This site posed a mixed chemical problem: a binder had to cover exposed aromatic and aliphatic side chains, satisfy backbone hydrogen-bonding groups and accommodate neighbouring opposite charges, largely on loops. The target was a bacterial DUF5777 domain-containing protein, and the binder a 65-residue minibinder. All structures and binding outcomes described here came from computational prediction, not from experiment.

Target sequence: MRENNNLKYISFILFIFLSNLIISQNDLLDEIDYVNEDYKFGLSAFKAHKIINGQSTKQSSKKELFLYVAHRFGSINGGIKTLFGLDIANTKIEMFYGISDNFQLGFSRESLKKTYSISFKNKITSQESNFPLNISIYNSFNYNSSDFLAPGVDLSFSDRSIFLSQLLISNRISEKLSLQLTPSFIKRNYNEERILFENGEVVFENGVPVFTTFDREYNYALGLGASYKINKRTALNLEYFANLNRVENSPNSDPISVGIDIETGGHVFQLIFSNTQSIDDVSVILDAEGDWTKRHIFFGFNILRIF

Starting binder: MEIIQLNDRYKIVVADYGEYKLVRLKYGNKVVDDVPRETDAEVDEAIADYRAIFEEFEARYNAAQ

The two are predicted to dock like this:
Amino acid sequence: MRENNNLKYISFILFIFLSNLIISQNDLLDEIDYVNEDYKFGLSAFKAHKIINGQSTKQSSKKELFLYVAHRFGSINGGIKTLFGLDIANTKIEMFYGISDNFQLGFSRESLKKTYSISFKNKITSQESNFPLNISIYNSFNYNSSDFLAPGVDLSFSDRSIFLSQLLISNRISEKLSLQLTPSFIKRNYNEERILFENGEVVFENGVPVFTTFDREYNYALGLGASYKINKRTALNLEYFANLNRVENSPNSDPISVGIDIETGGHVFQLIFSNTQSIDDVSVILDAEGDWTKRHIFFGFNILRIF
Amino acid sequence: MEIIQLNDRYKIVVADYGEYKLVRLKYGNKVVDDVPRETDAEVDEAIADYRAIFEEFEARYNAAQ
């Protein structure tokens, strides 16, 4: 079973590579078009719909369809036994379609948590409109279908549902530097109840242990993103989300990610190091599994292609 | 996933995440305790520990009736 999964990923990567060989024959014409689009700085603060894991203010124009493939390996601290995380993988396939120049529809499926998402990105204003900022609203509905979300619990449709709302505020400060601030709100309908301790002792009522929740139904986070364009095809990216109301003793860290964008023709290729392996819209903010201080880091990539 | 029903209120759940298994003692849908374990011997030890906790909690429940 595991060897068959590796063959599927190898075949997929070879398919992407072969498709790029066919398209590369038009690189000169695509290069000219790309340079012209870059010269219109202030129209796009970012090269892709995502800075690294989170949404950017870039979106599909009317009738444009983009395919986004994100892949994260397992933790690299497993060493040779796990081939530095290659034995465990997470993949998210995502589509972004422009209903209009100001309204984008998205759909995705993430494999690790078996999460399906429907999303909406609405452009409010941009630097093209003589406004100093790009501002968009991003909303997603996320459905976690995993059997492992709450082992031993029969979860309803509502329990498996998670809502995300974000305000995407960016500024292309110069030809090379863009920054983004991303206030985020998440409603997570399922919050697991765990046993209550007081003074180091389990609390009982009528011989039954008392339970409470250590998770939040309502979560607030602030995203920070930066992109520095080294040249017309290459950018360095940094992304951070601060959880503003994290429960004390949460097992999760705030996500920190670094990445490199490489743009060729109708593709953007991103190489990524991050402390999150889960890459659905919610987990990339709230549920970072790793910790940079413990070298619990995941390597991965994103591939974005226009159709 | 393995479920060991202890009585009408308590169960032990063992969920396999590949690199580790999560052993949970549950009261209905609520979590008493859980622990990640990597080997089958460690999982069996955690199950035995949770059976002992279950017996202690049931003794307290029975005494309160």

In the starting model, the binder's sheet faced the target's F148–V153 loop, its fourth strand paired with target E193 and I195, and its helix lay over target V202–P209. Residues numbered up to 65 belong to the binder, and higher numbers to the target. Each trial was compared with the baseline, the best design up to that point.

Trial 1 was M1I+R60K. M1, at the binder's N-terminus, rested on target P151, and the helix residue R60 lay against F204. Predicted binding was essentially unchanged, and neither substitution was kept. I1 only grazed P151 and G152, while K60 still met F204, probably because lysine offers a similar aliphatic stem.

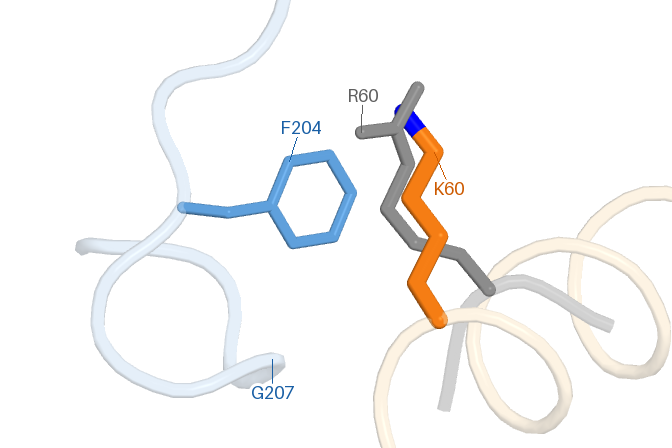
R60K beside target F204 and G207, with the old side chain gray, the new one orange and target residues blue. Each close-up shows one of several predicted models, with close polar atoms joined by dashes; a bond that most other predictions lack is treated as absent in the text.

Trial 2 tested K26W in the third strand, where the lysine donated a hydrogen bond to the backbone of target P151. Predicted affinity rose, and this design became the baseline. Tryptophan preserved the hydrogen bond and added packing against A150, P151 and V153. A ring that could both cover nonpolar surface and donate a hydrogen bond seemed well suited to this loop.

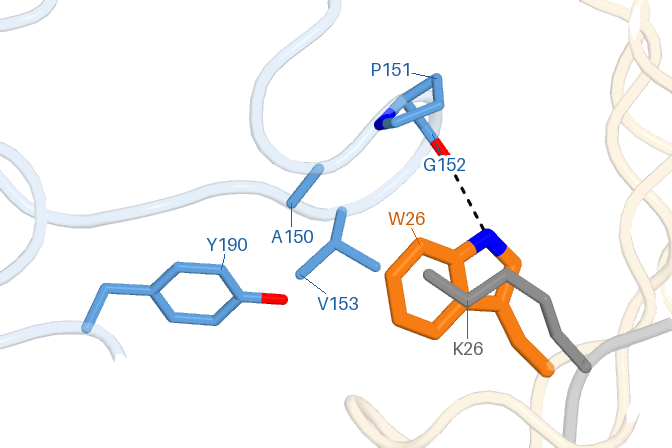
K26W with target A150, P151, G152, V153 and Y190.

Trial 3 introduced V31T+D34P in the fourth strand. V31 sat against target E192 and R194 and made backbone hydrogen bonds with E193 and I195, while D34 formed a salt bridge with R194. The modelled interface deteriorated severely, and the pair was discarded. No reliable pose emerged, so the new contacts were unknown. Proline removes both the charge and a backbone NH, and threonine replaces a methyl with a hydroxyl; either might have unsettled the strand.

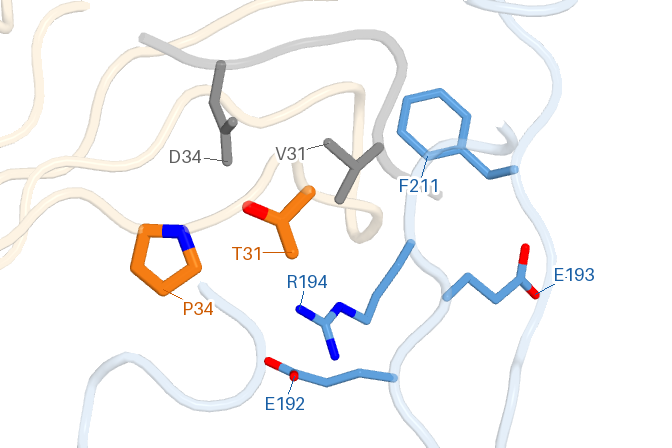
V31T+D34P near target E192, E193, R194 and F211.

Trial 4 changed the helix with F57V+R60M. F57 spanned target I195, V202, F204 and P209, and R60 leaned on F204. There was no appreciable change in predicted binding, so the baseline stood. V57 reached only F204 and P209, and M60 stayed on F204. The full reach of the phenyl ring appeared dispensable, although methionine could have offset a loss.

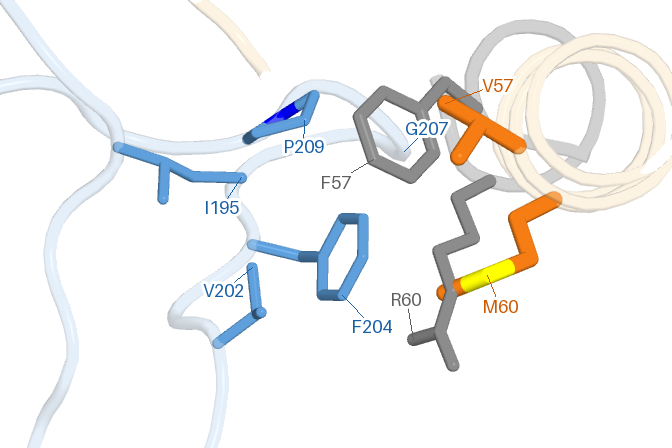
F57V+R60M facing target I195, V202, F204, G207 and P209.

Trial 5 combined V32I+F57L. In the baseline, the fourth-strand residue V32 touched target F211, and F57 covered its patch of four hydrophobic residues. Predicted affinity held about level, and the pair was not adopted. I32 reached I195 as well as F211, but L57 retained only F204, and binder A64 lost contact with N206. Gains and losses may have cancelled, or neither may have mattered much.

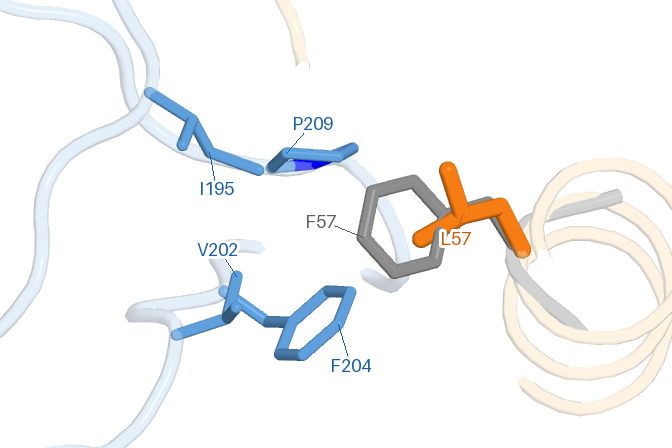
F57L opposite target I195, V202, F204 and P209.

Trial 6 made the single substitution V31D, at the valine that lay against target E192 and R194 in the paired strand. The variant was predicted to bind far more weakly and was rejected. D31 kept the backbone hydrogen bonds and gained a salt bridge with R194, but it also placed a negative charge near E192. Binder K11, V13 and A15 lost contacts with P151 or G152. Repulsion, the cost of shielding a carboxylate from water and aspartate's poor strand propensity plausibly outweighed the new ion pair.

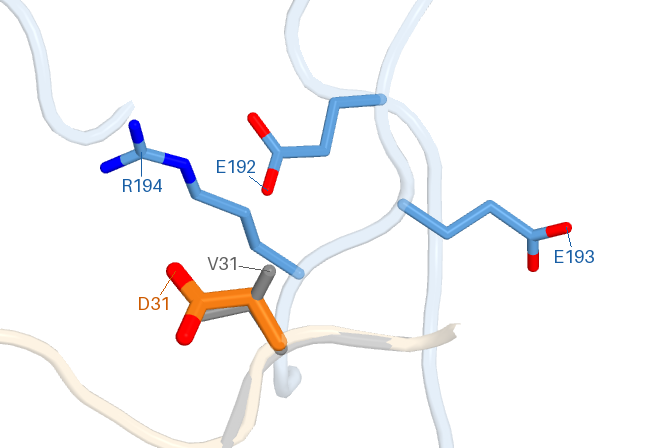
V31D with target E192, E193 and R194, the old binder superimposed on the new pose.

Trial 7 examined R60K alone, replacing the arginine that lay on target F204. Predicted binding stayed much the same, and arginine was retained. Lysine made the same contact, as methionine had, suggesting that a long side chain sufficed here, with no need for a guanidinium group.

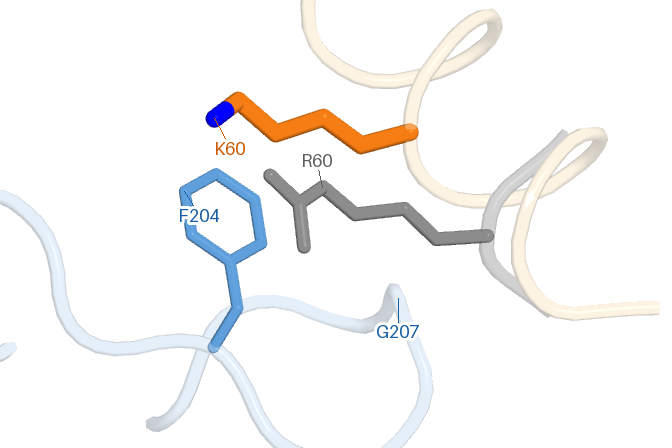
R60K next to target F204 and G207.

Trial 8 paired V13W+Y61H. V13, in the second strand, fitted against target P151 and G152, and Y61, in the helix, against G207 and V208. Predicted affinity fell, leaving the baseline in place. W13 touched only P151, and H61 only G207. Binder I3 gained contact with P151 and K11 moved its hydrogen bond from G152 to P151, while A15 and W26 lost their packing and hydrogen bond, respectively, with that proline. The bulky indole may have crowded the loop, but histidine's reduced reach could also have contributed.

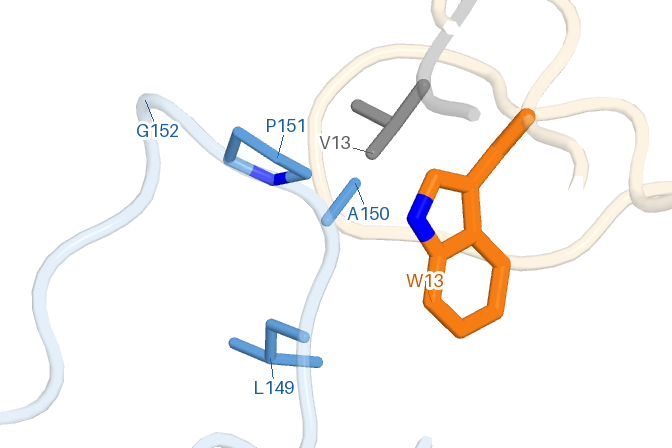
V13W against target L149, A150, P151 and G152.

Trial 9 was I3N+F57L. I3, in the first strand, just brushed target G152, whereas F57 contacted I195, V202, F204 and P209. Predicted binding was effectively unchanged, and neither substitution was carried forward. N3 remained peripheral, L57 again met only F204, and A64 again parted from N206. A third neutral result with a smaller residue at 57 strengthened the inference that hydrophobic side chains of several sizes would serve.

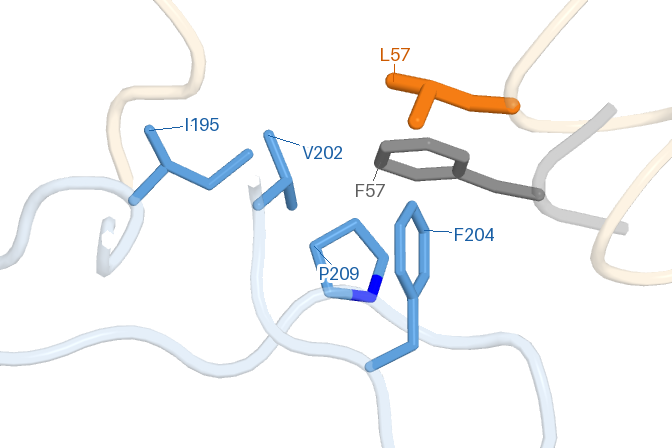
F57L with target I195, V202, F204 and P209.

Trial 10 applied K30R+V31M to the fourth strand. K30 lay along target E193 and F211, and V31 supplied backbone pairing and contacts with E192 and R194. Predicted binding was sharply reduced, so both were dropped. R30 kept its packing and added a salt bridge with E193, but M31 touched only R194 and the backbone pairing disappeared. Binder M1 and V13 also lost their contacts with the P151 loop. Although the pair was not separated, all three replacements of V31 had accompanied large losses, suggesting a need for a compact, nonpolar, β-branched residue.

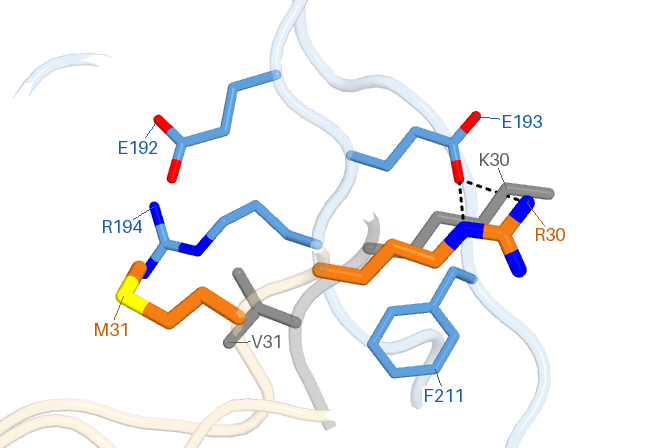
K30R+V31M beside target E192, E193, R194 and F211.

Trial 11 introduced W26Y+V32L. W26 covered target A150, P151 and V153 and hydrogen-bonded to the P151 backbone, while V32 contacted F211. The modelled interface improved, and both substitutions entered the baseline. Y26 kept the hydrogen bond and the V153 contact, and L32 extended across I195, P209 and F211. Tyrosine may have positioned its donor more comfortably, or leucine may have filled the hydrophobic patch better; this trial could not distinguish the two.

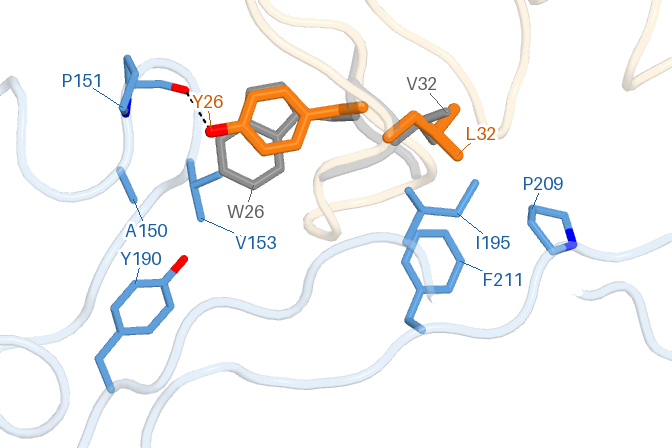
W26Y+V32L among target A150, P151, V153, Y190, I195, P209 and F211.

Trial 12 tested Y26W+Y27F in the third strand. Y26 bonded to the backbone of target P151 and touched V153, and Y27 rested on V208 and F211. Predicted affinity dropped steeply, and both tyrosines stayed. The pose shifted: W26 touched P151 without the hydrogen bond, F27 added P209, and binder L22 and R24 engaged F148, while M1, K11 and V13 lost contacts with P151 or G152. Tryptophan had been helpful earlier, so the cause could have been the missing hydroxyl at 27 or a poor fit of W26 with F27 and L32 present. The contacts did not settle which.

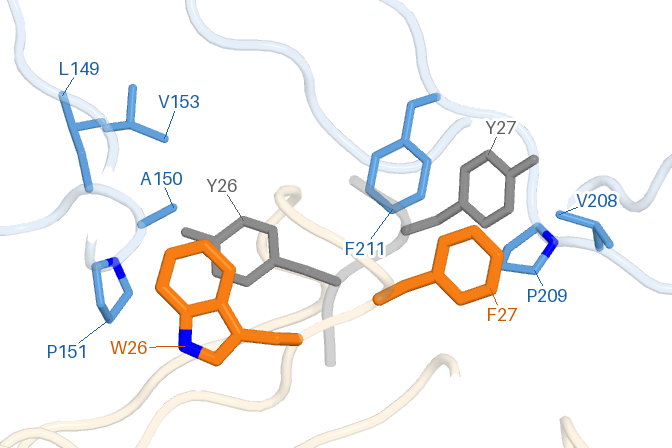
Y26W+Y27F with target L149, A150, P151, V153, V208, P209 and F211.

Trial 13 made two loop substitutions, M1D+Y17N. M1 lay on target P151, and Y17 on F148. This design was predicted to bind more tightly and became the baseline. D1 hardly reached P151 and G152, N17 contacted D147 and F148, and binder Y20 and L22 now also met F148. A smaller residue at 17 may have let the target's phenyl ring settle against these neighbours, although a contribution from D1 could not be excluded.

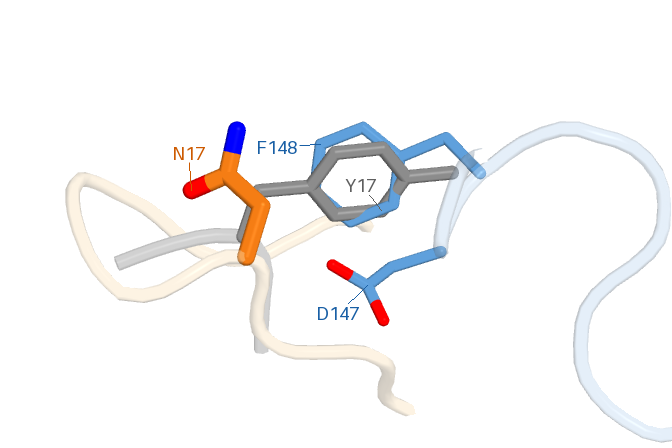
Y17N near target D147 and F148, the old binder superimposed on the new pose.

Trial 14 combined Y10F+L32Y. Y10, in the second strand, skimmed target P209, and L32 sat among I195, P209 and F211. Predicted binding was reduced, and the pair was set aside. F10 made no consistent target contact, and Y32 met I195 and V202, leaving P209 and F211. Binder F57 lost I195, and Y61 lost G207. Tyrosine was probably too large for the space beside the helix, though Y10F was not tested separately.

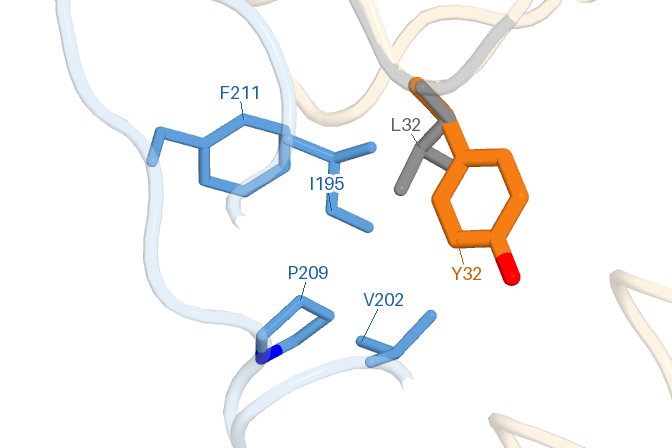
L32Y with target I195, V202, P209 and F211.

Trial 15 tested L32V alone, shortening the side chain that contacted target I195, P209 and F211. Predicted affinity barely moved, and leucine remained. V32 kept I195 and F211 but not P209, and binder N17 lost D147. Leucine's extra reach thus seemed to matter little, which pointed to Y26 as the likelier source of the gain in trial 11, although the background had since changed.

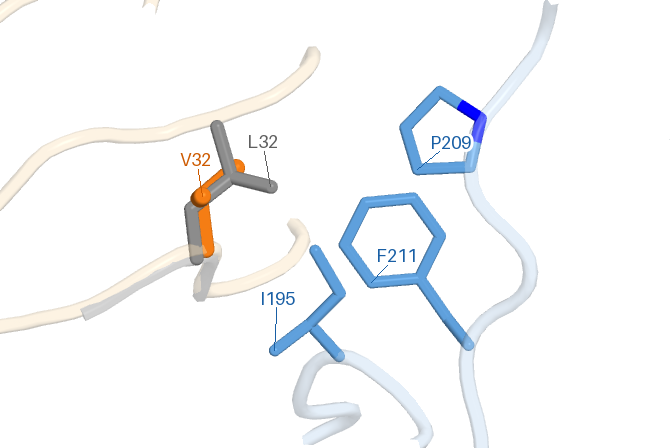
L32V beside target I195, P209 and F211.

The best design overall came from trial 13 and carried M1D+Y17N+K26Y+V32L relative to the start. It was predicted to bind far more tightly than the starting binder, with a confidently modelled interface.

Final binder: DEIIQLNDRYKIVVADNGEYKLVRLYYGNKVLDDVPRETDAEVDEAIADYRAIFEEFEARYNAAQ

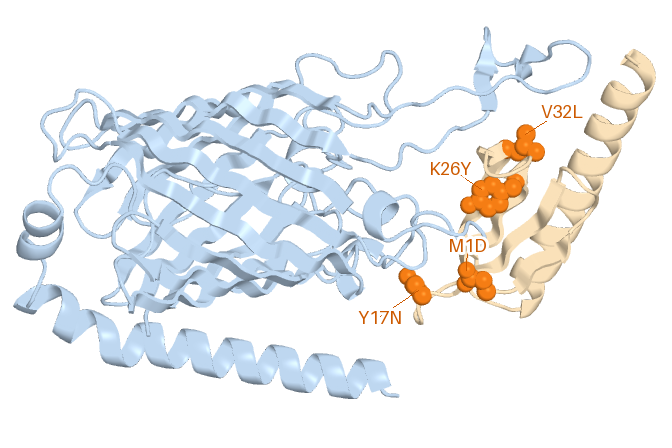
The final complex, with the target pale blue, the binder pale orange and the side chains that differ from the start as orange spheres.

The predictions favored a binder that paired its fourth strand with target E193 and I195, with valine at 31 against E192 and R194. At 26 they favored an aromatic hydrogen-bond donor reaching the P151 backbone and V153, with tyrosine in the best design. That design also kept Y27 on V208 and F211, V13 and K11 at the P151–G152 loop, Y61 on G207 and V208, and salt bridges from R24 to E192 and D34 to R194, though none was tested alone. N17, introduced with D1, accompanied fuller coverage of F148.

The target's hydrophobic patch from I195 to F211 was more forgiving in the models, accepting valine, isoleucine or leucine at binder position 32, phenylalanine, leucine or valine at 57, and arginine, lysine or methionine at 60. The predictions argued most directly against aspartate at 31 and, from paired substitutions, against other replacements there, bulky aromatics at 13 or 32, histidine at 61, proline at 34 and Y26W+Y27F. They favored preserving the strand pairing and the hold on the P151 loop over adding a salt bridge.